Tuning a minibinder against a DUF2018 protein

A lone cysteine sits near the end of the target, on a helical surface that mixes greasy side chains with acidic ones. The target is a DUF2018 domain-containing protein from Campylobacterales, and its designed partner is a three-helix minibinder of 73 residues.

Target sequence: MSIFKDWFTEDEDDIFMGSPKSKFFDVVNEASKDIVEEEIDKIIEKLAVLEMMMSEDKGEEFNINNHIKEYILENEDKVKAMKKGLYVEFTGEIICRLDS

Starting binder: PLPGETPREEERRELEKEEMLASARLYLGETPEGRRFFRRKLGFGPEQQPEFEAMVARLRADLKEVIRRLKAL

This is the structural model for those sequences.
């Protein structure tokens, strides 16, 4: 039995290996506090910029939290796919910090 | 080492950590999302495909070695 088969299949036995969210938190738990804090700070900075851009586009009476809730309800599959990609991206950022 | 931990238990715990990290690295190299990350972050465009495949092969070998060491405990 090839161990590489388990990495590429959608078999239930591969759940641990195929979960981007699980991998991200495993890596977060092993990284140093300083690395995690810096990467979280970068995420917060990105969110701050995105909220400023939305506020400039929509005006100060725009309720971003309500818009997010409605967007998620209307775009559930797309949001899940984007979250998967972001978990992978942030896992990679931390991994690169561990390797440097 | 953790309190009360034997040297063998310490070695197993460290190897399990190495396995998790090696697994995460390989996952990045073998998934579409992880490959896009590597291309963007490390500059592996289409013309660097041989270098990228060599890196993935090394990641795969690293994971195999850690698993082998765990089985030997």
């Amino acid at each position: 039995m090839s161990i590489f088969k388990d990495w590429f299949t959608e078999d239930e036995d591969d759940i641990f290996m195929g979960s981007p969210k699980s991998k991200f938190f495993d890596v977060v738990n092993e990284a140093s506090k300083d690395i995690v804090e810096e990467e979280i700070d970068k995420i917060i900075e990105k969110l701050a910029v995105l909220e400023m851009m939305m506020s400039e586009d929509k005006g100060e009476e725009f309720n971003i939290n309500n818009h997010i809730k409605e967007y998620i309800l209307e775009n559930e599959d797309k949001v899940k796919a984007m979250k998967k990609g972001l978990y992978v991206e942030f896992t990679g950022e931390i991994i690169c910090r561990l390797d440097s | 080492p953790l309190p009360g931990e034997t040297p063998r238990e310490e070695e197993r715990r460290e190897l399990e950590k190495e396995e998790m990290l090696a697994s995460a690295r390989l996952y990045l190299g073998e998934t579409p999302e992880g490959r896009r990350f590597f291309r963007r972050k490390l500059g592996f465009g289409p013309e660097q495909q041989p270098e990228f495949e060599a890196m993935v092969a090394r990641l795969r070998a690293d994971l195999k070695e850690v698993i082998r060491r765990l089985k030997a405990l």

Every structure and outcome here is a computer prediction, and none is a laboratory measurement. Edits are always to the binder, and each mutant is built from and compared with the incumbent, the best design so far.

Q: In binder helix 1, Ser23 rests against the target's Trp7 and hydrogen bonds to its Lys23, while binder Glu30 touches target Phe8. What do Ser23 to Asn and Glu30 to Lys do together?

A: The mutant ranks about the same, so the start remains the incumbent. The binder shifts, with Asn23 keeping the hydrogen bond but leaving Trp7, and Lys30 finding no lasting partner. Those aromatic contacts appear dispensable.

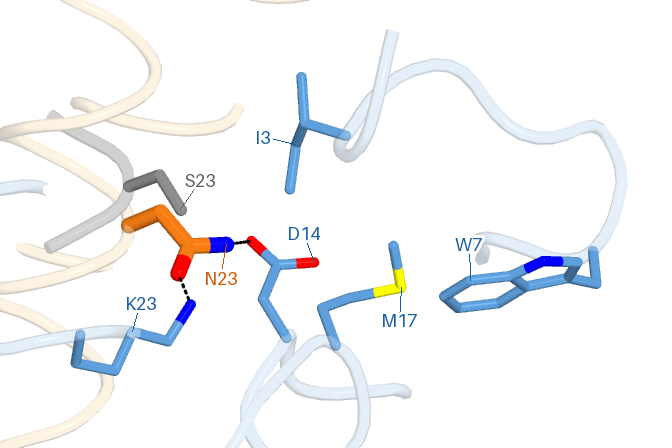
Ser23 to Asn, with the old side chain gray, the new one orange, and target residues including Trp7 and Lys23 blue. Here and below, any dashes link polar atoms that lie close in one sampled model; the discussion ignores those that don't recur across predictions.

Q: Ala24, in helix 1, lies against target Lys23. How does Ala24 to Leu fare?

A: Predicted binding is about level, and the edit is dropped. Leucine also reaches the target's Trp7, Val27 and Ile95, but binder Met20 loses Val27. That trade may offset the added nonpolar contact.

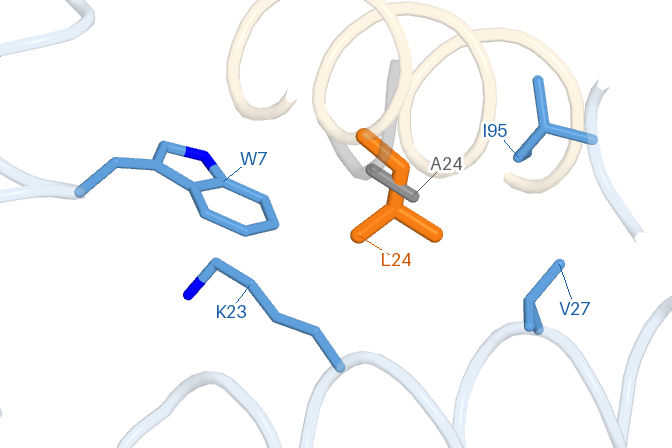
Ala24 to Leu beside target Trp7, Lys23, Val27 and Ile95.

Q: Arg25 in helix 1 touches target Ile95 and forms a salt bridge with target Asp99, and Arg40 in helix 2 pairs with target Glu89. What follows from Arg25 to His plus Arg40 to Leu?

A: The result is a large predicted loss, and the binder can no longer be placed reliably. Removing positive charges that face an acidic surface is the likely cause, though neither edit can be singled out.

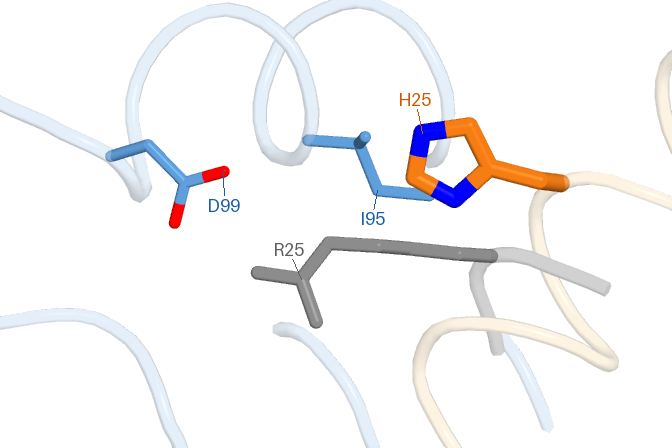
Arg25 to His with target Ile95 and Asp99.

Q: Met20, in helix 1, lies across the target's Asp26, Val27 and Glu30. What does Met20 to Lys do?

A: It is predicted to strengthen binding, and this mutant becomes the incumbent. The binder shifts so that Lys20 rests on target Glu30 and binder Leu21 meets target Val27 and Glu30, while binder Arg40 gives up its salt bridge. Lysine shows no salt bridge of its own, but its positive charge plausibly suits this acidic neighborhood.

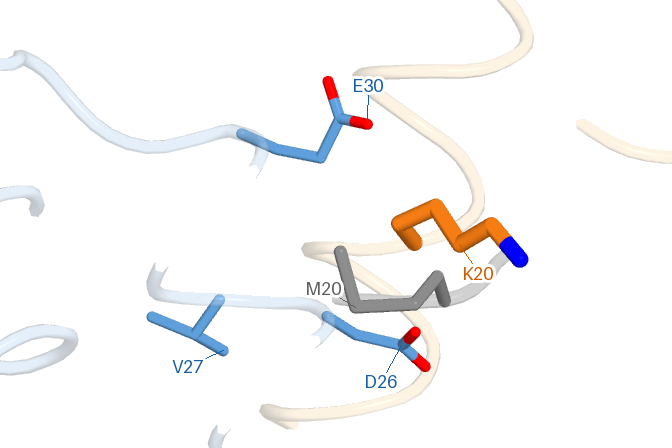
Met20 to Lys near target Asp26, Val27 and Glu30.

Q: Lys20 now touches target Glu30, and Gly34 in helix 2 just grazes target Val88. What about Lys20 to Trp with Gly34 to Leu?

A: This mutant ranks far lower, with no dependable binding geometry. Tryptophan removes the charge, and leucine may crowd a spot where glycine leaves room. Either or both could be responsible.

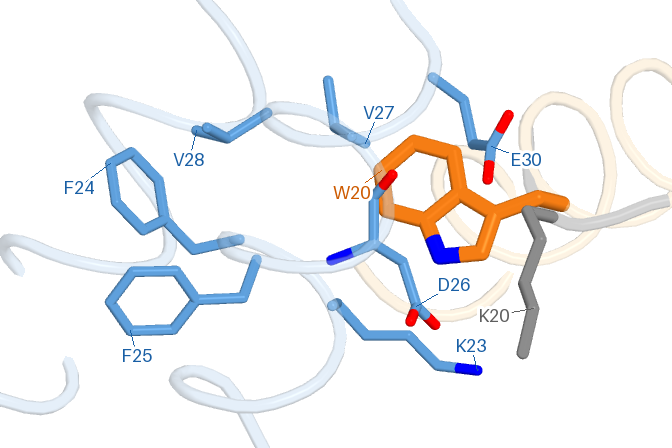
Lys20 to Trp, laid onto the earlier design's pose, with target residues including Asp26, Val27 and Glu30.

Q: With Lys20 still against target Glu30, how does Lys20 to His compare?

A: Predicted binding is weaker, so lysine stays. Histidine keeps the contact and even hydrogen bonds to Glu30. It is mostly uncharged at neutral pH, however, which suggests that charge or flexible reach matters more here than a hydrogen bond.

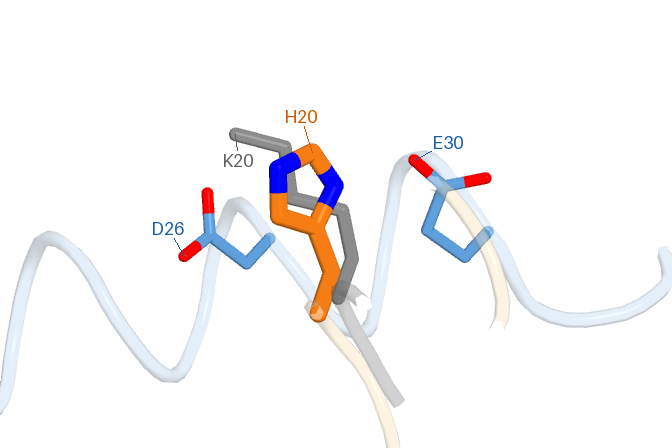
Lys20 to His beside target Asp26 and Glu30.

Q: Lys41, in helix 2, forms a salt bridge with target Glu93 and leans on the target's cysteine, Cys96. What is the effect of Lys41 to Ser?

A: The edit is predicted to weaken binding. Serine hardly reaches Glu93, and although binder Leu42 picks up Cys96, that probably cannot make up for the lost charge pair.

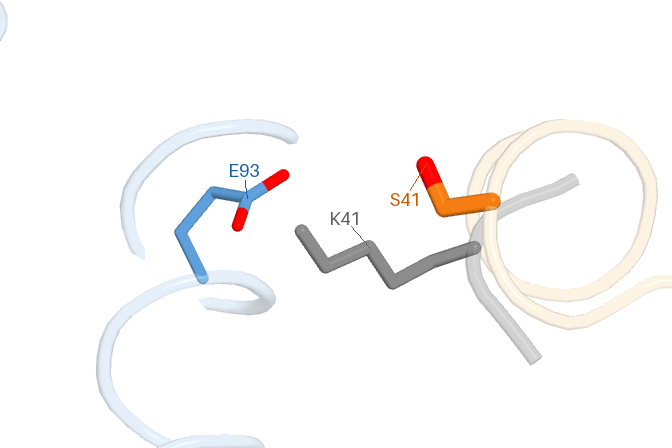
Lys41 to Ser with target Glu93, the old binder laid onto the new pose.

Q: Thr31, in the loop between helices 1 and 2, has no consistent contact with the target. Does Thr31 to Ile matter?

A: It brings a predicted gain and is carried forward. Ile31 only brushes target Val88. Elsewhere, binder Ala24 and Tyr27 gain target Lys23 and Gly18 respectively, while binder Leu28 leaves target Gly92 and Ile95, and binder Phe37 leaves target Cys96. A more hydrophobic loop may seat differently, but the contacts do not clearly explain the gain.

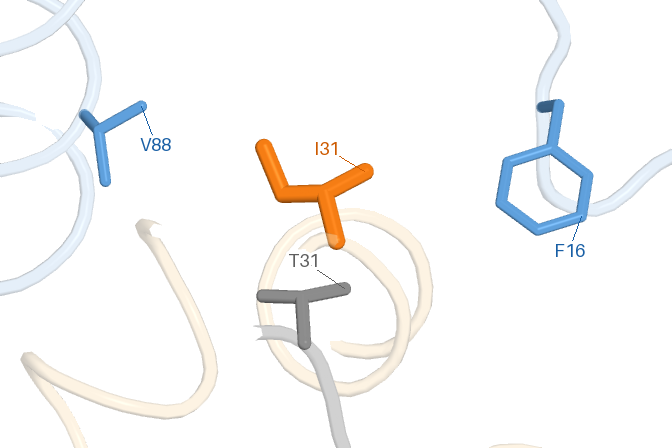
Thr31 to Ile with target Phe16 and Val88.

Q: In helix 1, Lys20 touches target Glu30 and Leu28 sits against target Thr91. What happens with Lys20 to Asp and Leu28 to Tyr?

A: Predicted binding is far weaker, and the binder's position becomes uncertain. Aspartate may be repelled by the nearby target acids, and tyrosine may be too bulky, but this pair cannot separate the two effects.

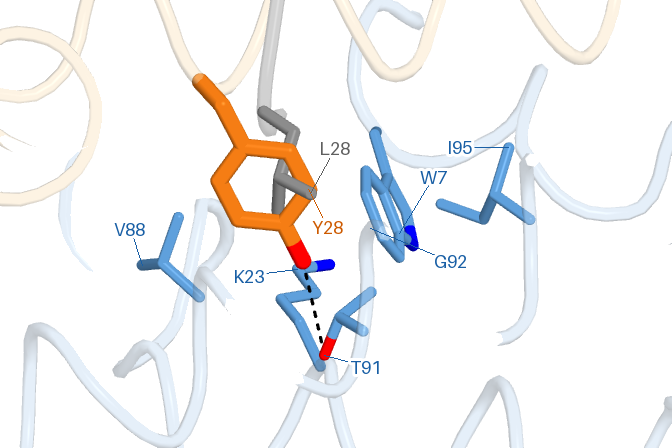
Leu28 to Tyr among target residues including Val88, Thr91, Gly92 and Ile95.

Q: Tyr27, in helix 1, covers the target's Phe16, Gly18, Ser19, Pro20 and Lys23. What does Tyr27 to Phe change?

A: The ranking hardly moves, and the incumbent stands. Phenylalanine keeps all those partners except Phe16, while binder Ala24 loses target Lys23. The ring seems to do the work without needing the hydroxyl.

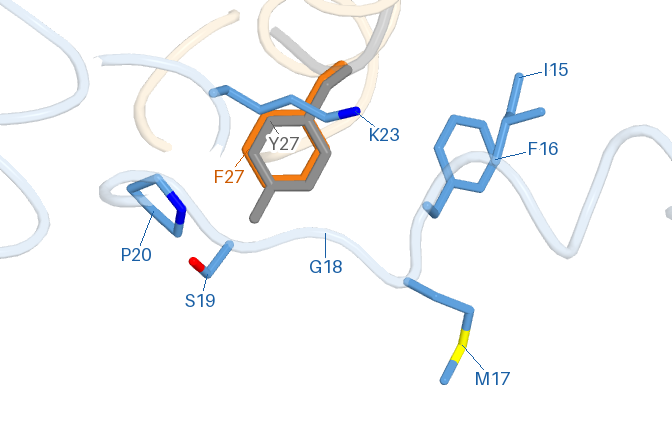
Tyr27 to Phe with the target stretch from Ile15 to Pro20, and Lys23.

Q: Binder Ser23 still hydrogen bonds to target Lys23. How does Ser23 to Asn do alone?

A: It roughly ties with the incumbent and is not kept. Asparagine preserves the hydrogen bond, though binder Ala24 and Arg25 lose their packing against target Lys23 and Asp99 respectively. Either polar side chain can apparently offer the lysine an oxygen.

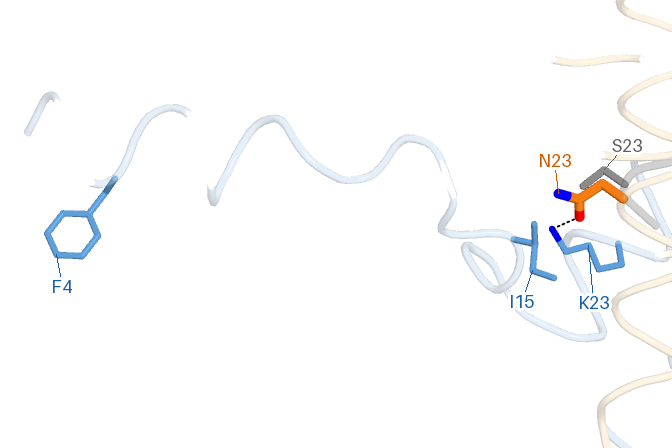
Ser23 to Asn with target Phe4, Ile15 and Lys23.

Q: Tyr27 lies over the target loop around Gly18, while Leu59 in helix 3 has no regular target partner. What comes of Tyr27 to Phe with Leu59 to Tyr?

A: The mutant ranks higher, and both edits enter the incumbent. Phe27 sits much as it does alone. Tyr59 hydrogen bonds to target Asp99, against which binder Arg25 no longer packs. Since Tyr27 to Phe is neutral by itself, the gain probably comes from Tyr59, whose hydroxyl can donate a hydrogen bond that leucine cannot.

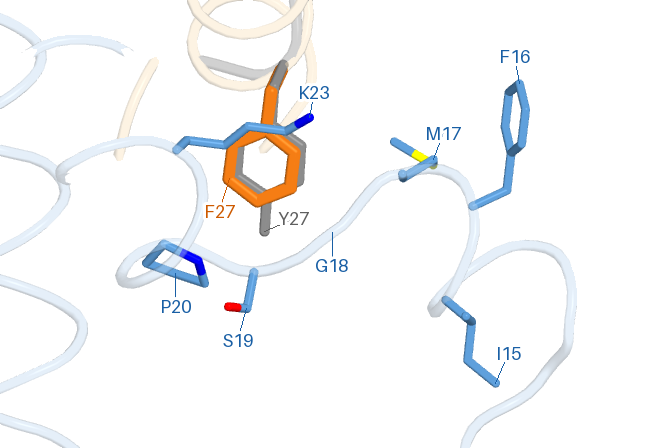
Tyr27 to Phe in the double mutant, with target residues including Gly18, Ser19, Pro20 and Lys23.

Q: Leu28 continues to rest on target Thr91. What does Leu28 to Tyr do by itself?

A: It produces a large predicted loss. Tyrosine hydrogen bonds to the backbone of target Pro20 and touches the target's Pro20, Lys23, Val88 and Thr91. Binder Leu26 and Glu30 also meet target Trp7, and binder Ile31 meets target Phe4. The large ring may force a poorer overall fit, so added contacts need not mean a better design.

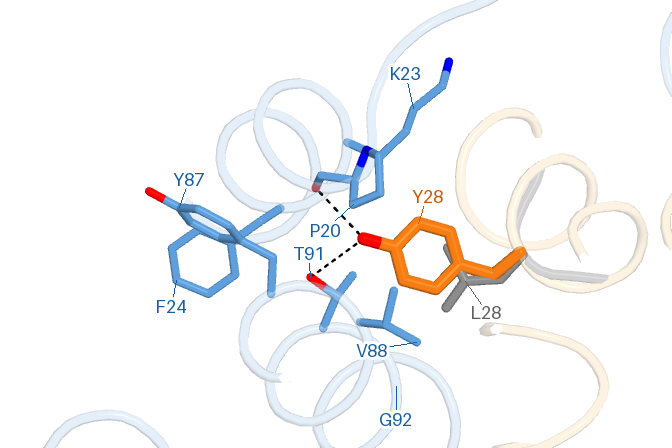
Leu28 to Tyr near target Pro20, Lys23, Val88 and Thr91, the old binder laid onto the new pose.

Q: At the same contact with target Thr91, how does Leu28 to Ile fare?

A: Predicted binding is essentially unchanged, and leucine stays. Isoleucine keeps Thr91 and adds target Val88, and binder Arg25 settles back against target Asp99. A nonpolar side chain of the same size seems to serve equally well.

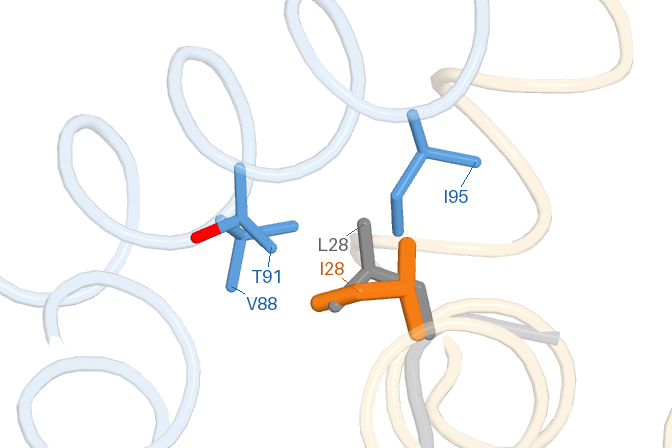
Leu28 to Ile with target Val88, Thr91 and Ile95, the old binder laid onto the new pose.

Q: Lys17, in helix 1, lies against target Glu30. What about Lys17 to Arg?

A: The two designs rank about level, so the incumbent holds. Arginine keeps the contact and adds a hydrogen bond to that glutamate's backbone. Binder Arg25 gains packing with target Asp99, while binder Leu21 loses target Ala31. Either long, positive side chain appears to suit the spot.

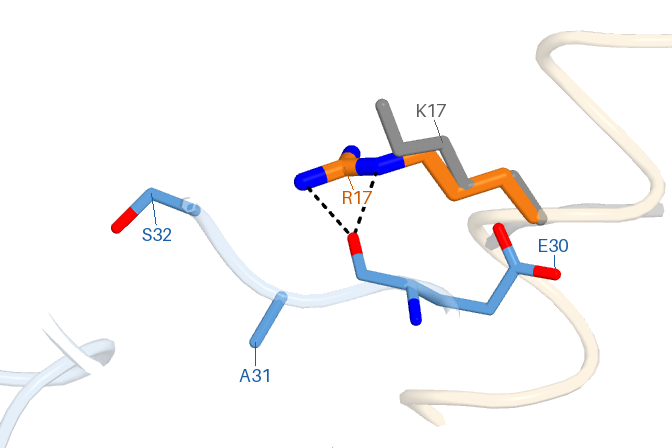
Lys17 to Arg with target Glu30, Ala31 and Ser32.

Q: Leu28 has target Thr91 as its packing partner. What does Leu28 to Lys do?

A: It is predicted to weaken binding greatly, leaving no trustworthy placement for the binder. The likely cost is burying a charge on a largely nonpolar patch, which fits with isoleucine being tolerated and the larger, more polar tyrosine faring badly.

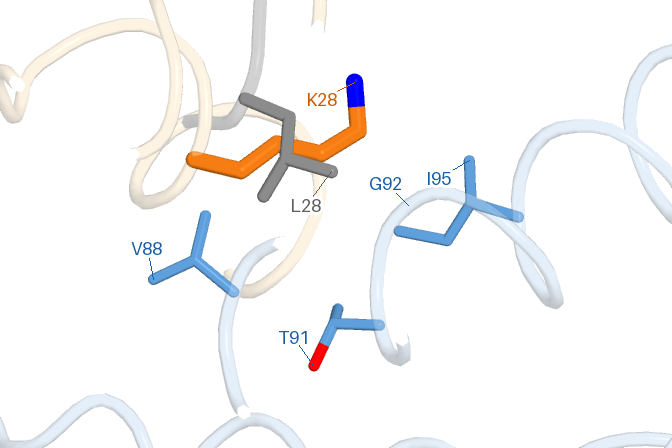
Leu28 to Lys with target Val88, Thr91, Gly92 and Ile95.

The best design overall carries Met20 to Lys, Tyr27 to Phe, Thr31 to Ile and Leu59 to Tyr. It ranks far higher than the start, and its interface is predicted with confidence.

Final binder: PLPGETPREEERRELEKEEKLASARLFLGEIPEGRRFFRRKLGFGPEQQPEFEAMVARYRADLKEVIRRLKAL

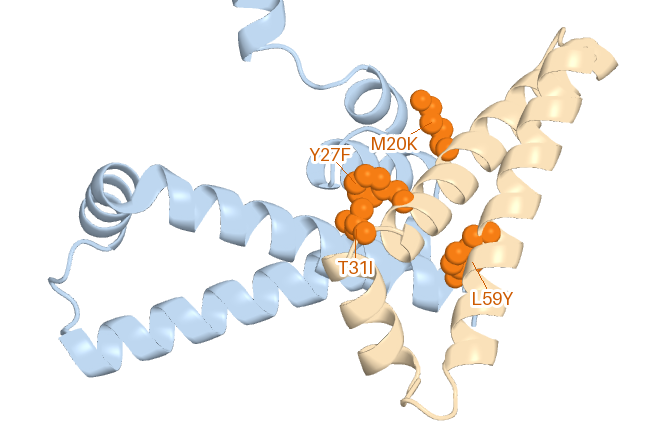
The final complex, with the target pale blue, the binder pale orange, and side chains that differ from the start as orange spheres.

The predictions favor a binder that meets this target's acids with long, positive side chains. Binder position 20 prefers lysine beside target Asp26 and Glu30, and position 17 accepts lysine or arginine. Binder Lys41 pairs with target Glu93, and binder Arg25 with target Asp99, although Arg25 is never tested alone. A tyrosine at binder position 59 gives that aspartate a hydrogen bond as well.

Between these charges, the favored binder has a medium-sized aliphatic residue at 28 against target Thr91, an aromatic ring at 27 over the target loop, serine or asparagine at 23, and isoleucine over threonine at 31. Binder Leu21 covers target Val27, and binder Phe37, Phe38 and Leu42 line the target helix bearing Cys96, though no edit probes them. The predictions argue against tyrosine or lysine at 28, histidine at 20 and serine at 41. Paired edits also warn against removing Arg25 and Arg40 together, or adding bulk at both 20 and 34.